# Recognition of a YokE-like PH domain protein by a helical minibinder

An isoleucine on a loop stands out among the arginines and lysine of one patch of the target, a YokE-like PH domain-containing protein from Nocardioides.

Target sequence: MSRGPTAADVLADCAPYLDGETELLAFVVGRALNDRLLYVVTPRAVHVIRLGSGLGGRLRPKEQLGSWPRGEVEVEDGIASVRVGPHRAKVRLSDRGQAAEVARLAATPG

Starting minibinder, 73 residues: SEEAEERLEELLSFLAQVLEKEEELDDEEMADVAELVYEAVAELKDDDFDENNERARTILRYWRKIRRWFRRR

Backbone model:
């Protein structure tokens, strides 16, 4: 079982999707059907990014599914999931703390 | 192993949190819980669920309680 991405991984691989921000407040990866979704909260926004099935363990962002100012999107912190707007994903047990933090910060205006 | 002990503790802690919700979870949430439990169990070896392992026995007891909620819906 491999560890999830680090902040350095997110900044290195996903910078084009972060609207110029380089500070990451929280992030988590989850699964939605056949996709992996990365949720990233920066000081100004929350972003939902679809990831590819990359070889070698690097993040391979495929598209930004959504981006909203913090506090301007519906957010749910489920028992085993996180939802930002229409994008819900299941999270691993070890990532539930990060999912809760993503949800809390995404729901809080920046 | 230390990794197996950590996974058992994570699973036990998760099930305790689910029990604190009692019957407040909806069907989608219960399906997510079931999938996570099966995935966690699948990553454990059969000998990690020794009948003499008290953590494993507690996990099974909690899971049976939770499954009764699912059946009553």
């Amino acid at each position: 079982m491999s560890r999830g991405p680090t902040a350095a991984d997110v900044l290195a691989d996903c910078a084009p999707y972060l609207d110029g921000e380089t500070e990451l407040l929280a992030f988590v990866v989850g699964r939605a059907l056949n996709d992996r979704l990365l949720y990233v909260v920066t000081p100004r926004a929350v972003h939902v990014i679809r990831l590819g099935s990359g070889l070698g363990g690097r993040l391979r962002p495929k598209e930004q599914l959504g981006s909203w100012p913090r506090g301007e999107v519906e957010v749910e912190d489920g028992i085993a999931s996180v939802r930002v707007g229409p994008h819900r994903a299941k999270v691993r047990l070890s990532d539930r703390g990060q999912a809760a933090e993503v949800a809390r910060l995404a729901a809080t205006p920046g | 192993s230390e990794e197996a002990e950590e996974r058992l503790e994570e699973l036990l802690s998760f099930l305790a949190q689910v029990l604190e919700k009692e019957e407040e979870l909806d069907d989608e949430e219960m399906a997510d819980v079931a999938e996570l439990v099966y995935e966690a169990v699948a990553e454990l070896k059969d000998d990690d669920f020794d009948e003499n392992n008290e953590r494993a026995r507690t996990i099974l007891r909690y899971w049976r309680k939770i499954r009764r909620w699912f059946r009553r819906r």

Every structure and outcome described here is a model's prediction, and none comes from experiment. Each trial makes substitutions in the baseline, the best binder so far, and is judged against it.

## 1. L11M and E39Q

As a result of L11M and E39Q, predicted affinity falls. The substitutions place a more flexible hydrophobic side chain in the binder's first helix and remove a charge from its second. Neither the starting design nor the variant docks reliably, so contacts cannot explain the loss.

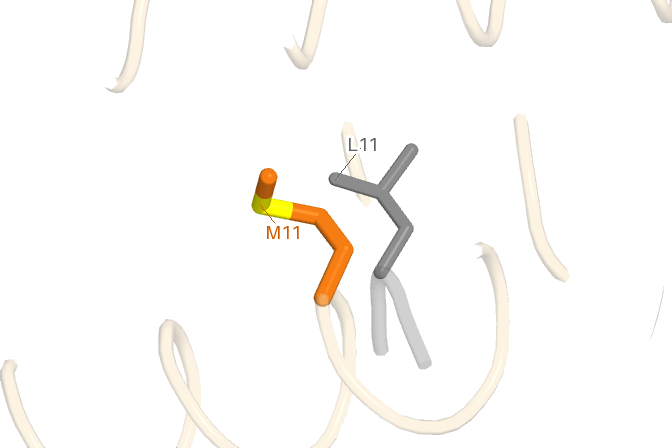
L11M with the old binder laid onto the new pose, old side chain gray and new orange; target residues, blue in close-ups, are too distant to appear. Each close-up shows one of several predicted models, with close polar atoms joined by dashes; only those that persist from model to model count as bonds in the text.

## 2. E28Y

For E28Y, the computed verdict is a loss. An aromatic ring replaces a carboxylate in the second helix, but the binder's placement stays uncertain, leaving the cause open.

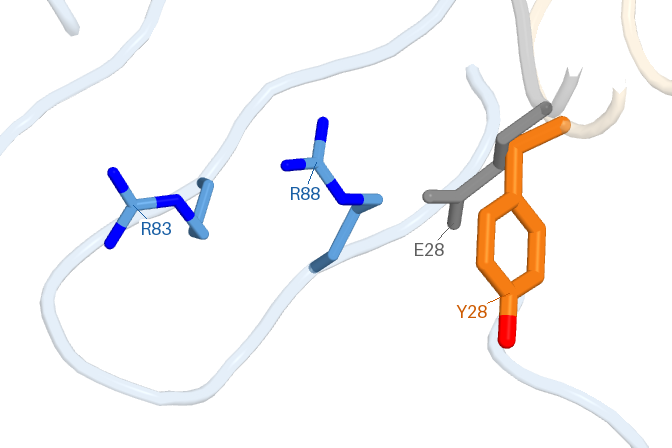
E28Y with target Arg83 and Arg88.

## 3. E10K and V33F

Binding is modelled for the E10K and V33F variant, and the result is a loss relative to the baseline. One substitution reverses a charge in the first helix, and the other adds bulk to the second. No dependable pose emerges to distinguish their effects.

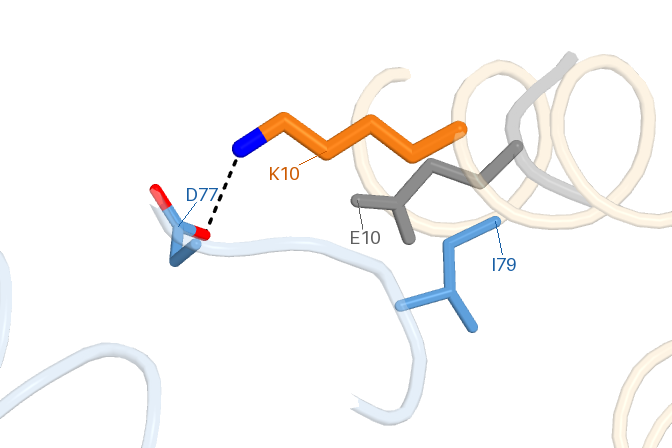
E10K with target Asp77 and Ile79, the old binder laid onto the new pose.

## 4. E10I and V18L

Predicted binding after E10I and V18L is reduced. Both make the first helix more hydrophobic, yet the binder still finds no well-defined position. The starting design remains the baseline.

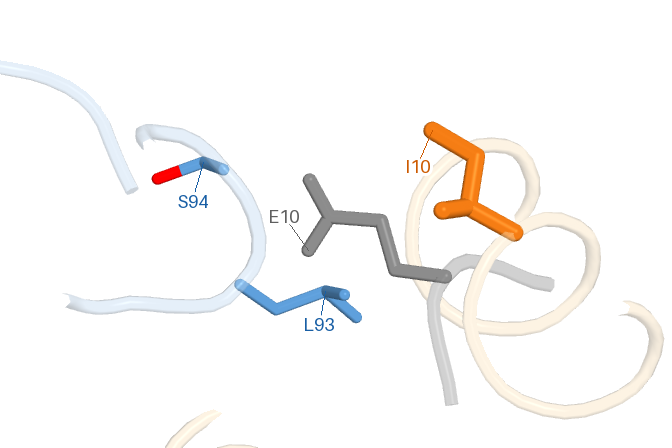
E10I with target Leu93 and Ser94.

## 5. E35D and A40H

As a result of E35D and A40H, predicted affinity rises. A defined pose now appears: from the binder's second helix, Asp35 forms a salt bridge with target Lys90, and His40 rests against target Leu93. The shorter acid may hold its charge more steadily, while histidine offers more packing surface than alanine. Neither is tested alone, and both enter the baseline.

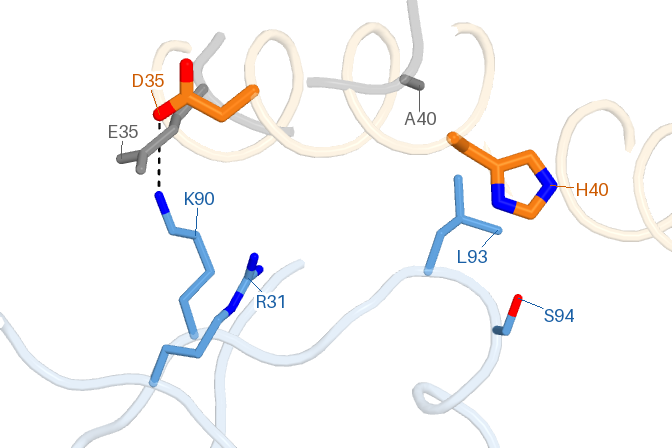
E35D and A40H with target Arg31, Lys90, Leu93 and Ser94.

## 6. R7S and D35Y

For R7S with D35Y, the computed verdict is a loss. In the baseline, binder Arg7 in the first helix touches target Met1, and binder Asp35 pairs with target Lys90. Serine has less reach and tyrosine lacks the negative charge, so either could explain why the pose becomes uncertain.

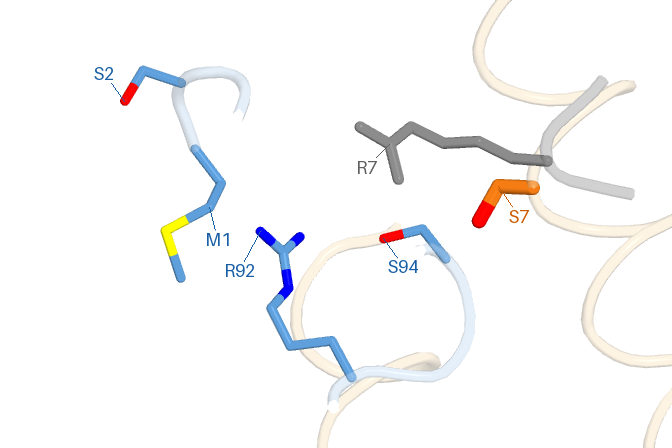
R7S with target Met1, Ser2, Arg92 and Ser94.

## 7. R7P and E39V

Modelling the R7P and E39V variant gives weaker binding than the baseline. Proline may distort the first helix where it meets target Met1, and valine cannot keep the salt bridge from binder Glu39 to target Arg31. The variant has no reliable placement.

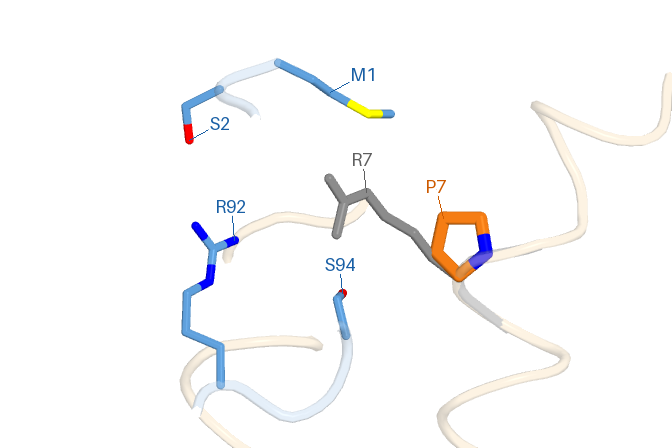
R7P laid onto the earlier design's pose, with target Met1, Ser2, Arg92 and Ser94.

## 8. E29A and E39D

Expected binding after E29A and E39D is reduced. In the baseline's second helix, Glu29 lies against target Ile79 and Glu39 pairs with target Arg31. Both side chains are shortened and the pose becomes doubtful, suggesting that reach may matter even where charge is preserved.

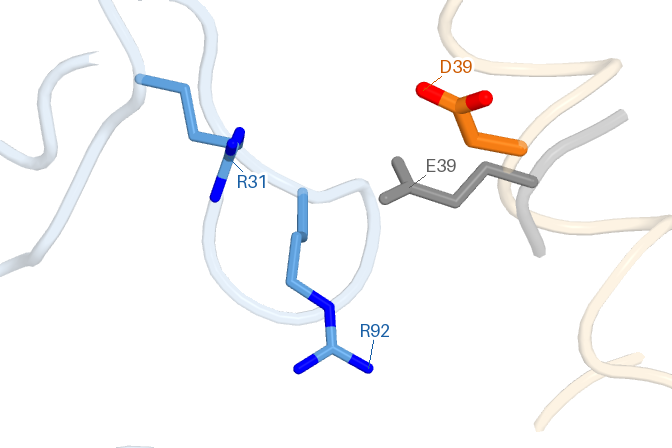
E39D with target Arg31 and Arg92.

## 9. L36E

As a result of L36E, predicted affinity falls sharply. Binder Leu36, in the second helix, sits against target Ala80 and Lys90, whereas the glutamate variant does not dock convincingly. In this sequence, nearby positive charges apparently fail to repay the cost of stripping water from a carboxylate.

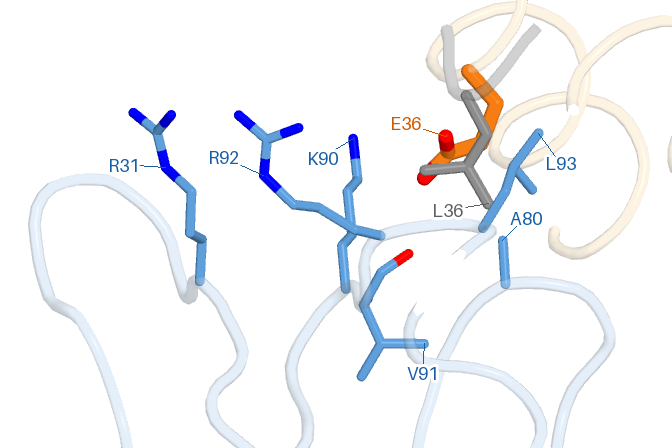
L36E with target Arg31, Ala80, Lys90, Val91, Arg92 and Leu93.

## 10. E10I

For E10I, the computed verdict is a gain. Binder Glu10 hydrogen-bonds to target Ser94; isoleucine instead packs against both Ser94 and Leu93, and covering that leucine plausibly outweighs the lost bond. Elsewhere, binder Leu36 gains contact with target Val91 and binder Glu39 pairs with target Arg92, while binder Lys21 leaves target Ile79.

E10I joins the baseline. Its different showing in trial 4 could reflect either the accompanying V18L or the absence of Asp35 and His40 from that binder.

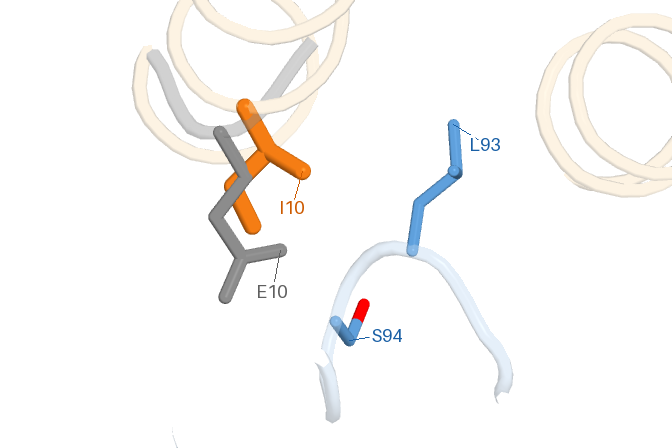
E10I with target Leu93 and Ser94.

## 11. E28D and L36E

Binding is modelled for the E28D and L36E variant, and the result is a large loss. In the baseline, Glu28 forms a salt bridge with target Arg88, and Leu36 nestles among target Ala80, Val91 and Leu93. The variant lacks a trustworthy pose, perhaps because it shortens the first side chain or brings charge into the nonpolar surroundings of the second.

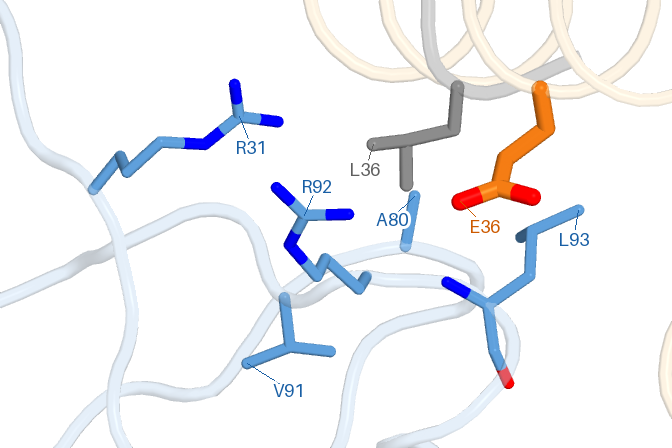
L36E laid onto the earlier design's pose, with target Arg31, Ala80, Val91, Arg92 and Leu93.

## 12. L36E

Predicted binding after L36E alone is greatly reduced. Replacing the leucine that meets target Ala80, Val91 and Leu93 is enough to unsettle the pose on this baseline, so a loss like the preceding one does not require E28D.

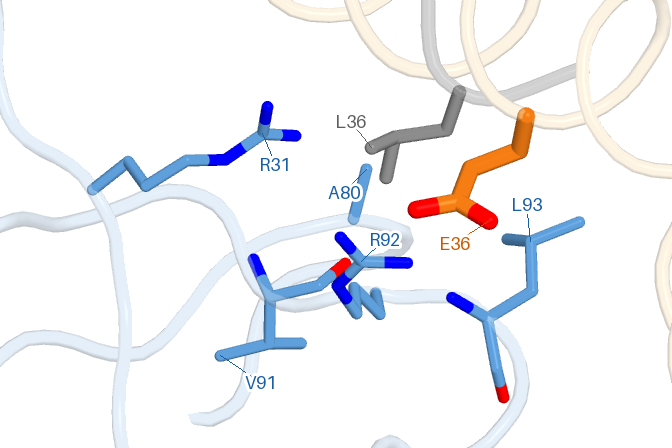
The single L36E variant laid onto the earlier design's pose, with target Arg31, Ala80, Val91, Arg92 and Leu93.

## 13. R7Q and F14H

As a result of R7Q and F14H, predicted affinity drops steeply. Binder Arg7 touches only target Met1, whereas Phe14, also in the first helix, spans target Ile79, Leu93 and Arg96. The variant cannot be placed with confidence. A smaller, more polar ring probably covers this surface poorly, although R7Q may contribute.

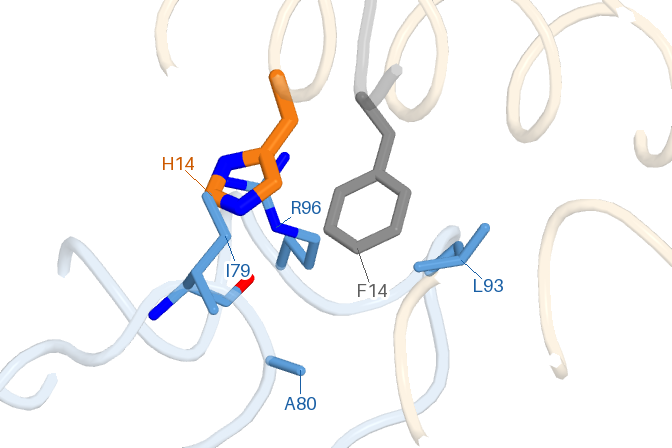
F14H laid onto the earlier design's pose, with target Ile79, Ala80, Leu93 and Arg96.

## 14. R7K and L36E

For R7K with L36E, the computed verdict is a gain. Binder Glu36 keeps the leucine's contacts with target Ala80, Val91 and Leu93, adds Lys90, and forms a salt bridge with Arg31. Binder Lys7 gives up target Met1 and finds no lasting partner. Binder Phe14 also reaches target Ala80, while binder Val18 parts from target Ile79.

Only R7K separates this variant from that of trial 12, so the response to glutamate depends on position 7, for reasons the contacts do not reveal. Both substitutions are carried forward.

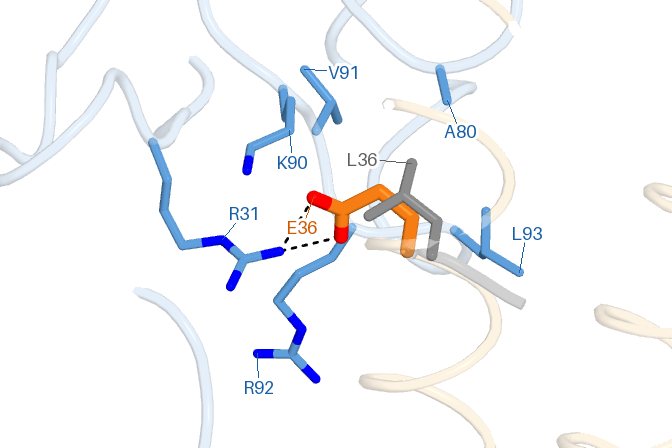
L36E with target Arg31, Ala80, Lys90, Val91, Arg92 and Leu93.

## 15. V33L

Modelling the V33L variant gives far weaker binding than the baseline. Binder Val33, in the second helix, abuts target Ile79, and with leucine the docking becomes uncertain. Both residues are hydrophobic, which suggests a fit too close for an extra carbon or different branching.

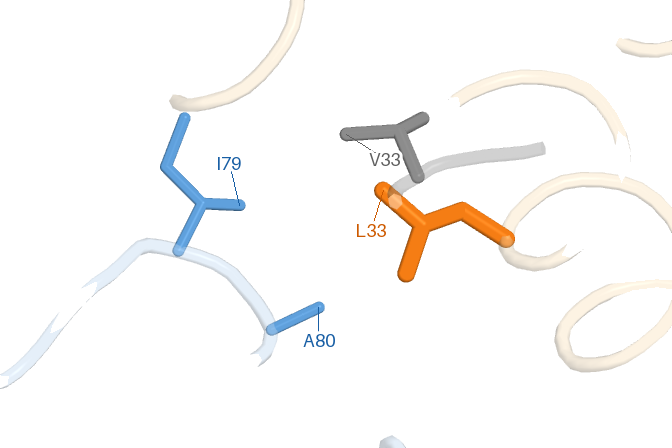
V33L with target Ile79 and Ala80.

## 16. E28Q

Expected binding after E28Q is improved. Binder Gln28 still lies against target Arg88 but no longer forms a salt bridge, while binder Glu29 and Glu39 gain packing against target Ile79 and Arg92, respectively. A neutral amide may ease repulsion along this acidic helix while retaining glutamate's shape. E28Q enters the baseline.

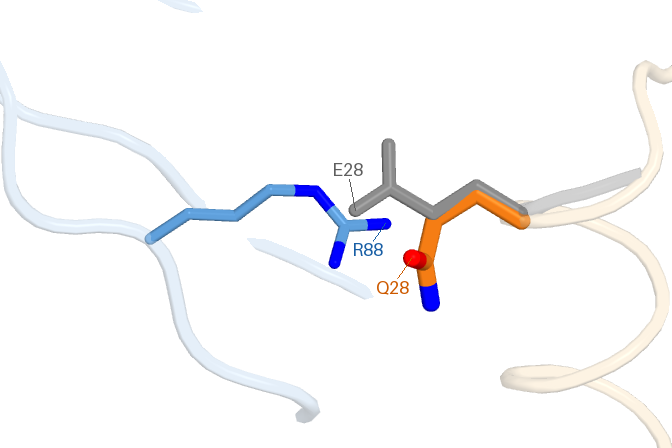
E28Q with target Arg88.

## 17. Q17E

As a result of Q17E, predicted affinity is about unchanged. The hydrogen bond from binder Gln17, in the first helix, to target Arg96 becomes a salt bridge, and the glutamate also touches target Ile79. The added attraction may be offset by the cost of desolvating a charge. The baseline keeps glutamine.

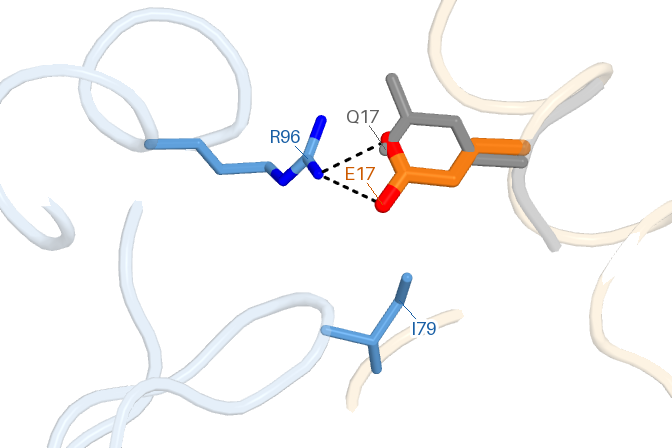
Q17E with target Ile79 and Arg96.

## 18. N53S and L60F

For N53S with L60F, the computed verdict is a gain. Binder position 53 lies in a loop and position 60 in the third helix, and neither engages the target consistently before or after. An effect on the binder's own fold is possible, but the contacts offer no explanation. Both substitutions are kept.

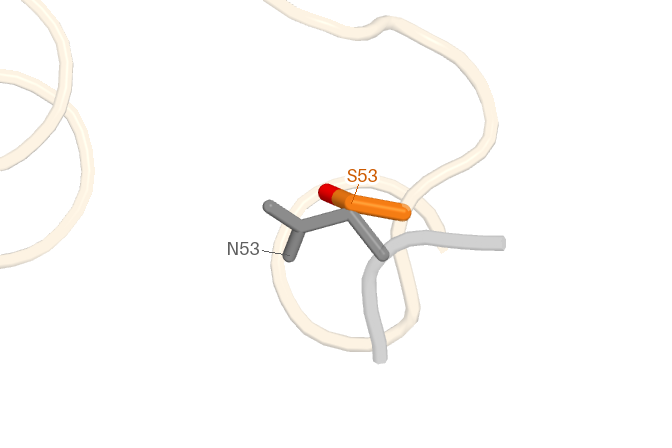
N53S, with no target residue near enough to be drawn.

## What the target asks of a binder

The best design is that of trial 18, carrying R7K, E10I, E28Q, E35D, L36E, A40H, N53S and L60F. It is predicted to bind far better than the starting design, through a confidently modelled interface.

Final sequence: SEEAEEKLEILLSFLAQVLEKEEELDDQEMADVADEVYEHVAELKDDDFDENSERARTIFRYWRKIRRWFRRR

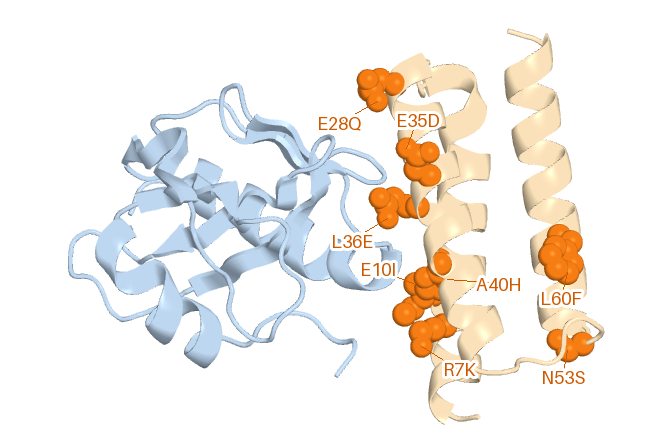
The final complex, with the target pale blue, the binder pale orange and side chains that differ from the start as orange spheres.

The predictions favor two helices that together cover target Ile79 and Leu93. Binder Phe14 spans both with a large nonpolar ring. Around target Ile79, the binder supplies a compact Val33, along with Leu25 and the long side chains of Lys21 and Glu29. Against target Leu93, it sets the branched Ile10 and the ring of His40.

Around this center, the predictions favor acids facing the target's positive charges: binder Asp32 with target Arg88, Asp35 with Lys90, Glu36 with Arg31, and Glu43 with Arg92. More salt bridges are not always better, since neutral glutamine is preferred at binder position 28 and does about as well as glutamate at 17.

The predictions disfavor leucine at binder position 33 and, on the evidence of paired substitutions only, histidine at 14 and tyrosine at 35. Position 36 calls for the most care: leucine fits its nonpolar surroundings, whereas glutamate is favored only alongside binder Lys7 and is strongly disfavored in every variant tried that retains Arg7.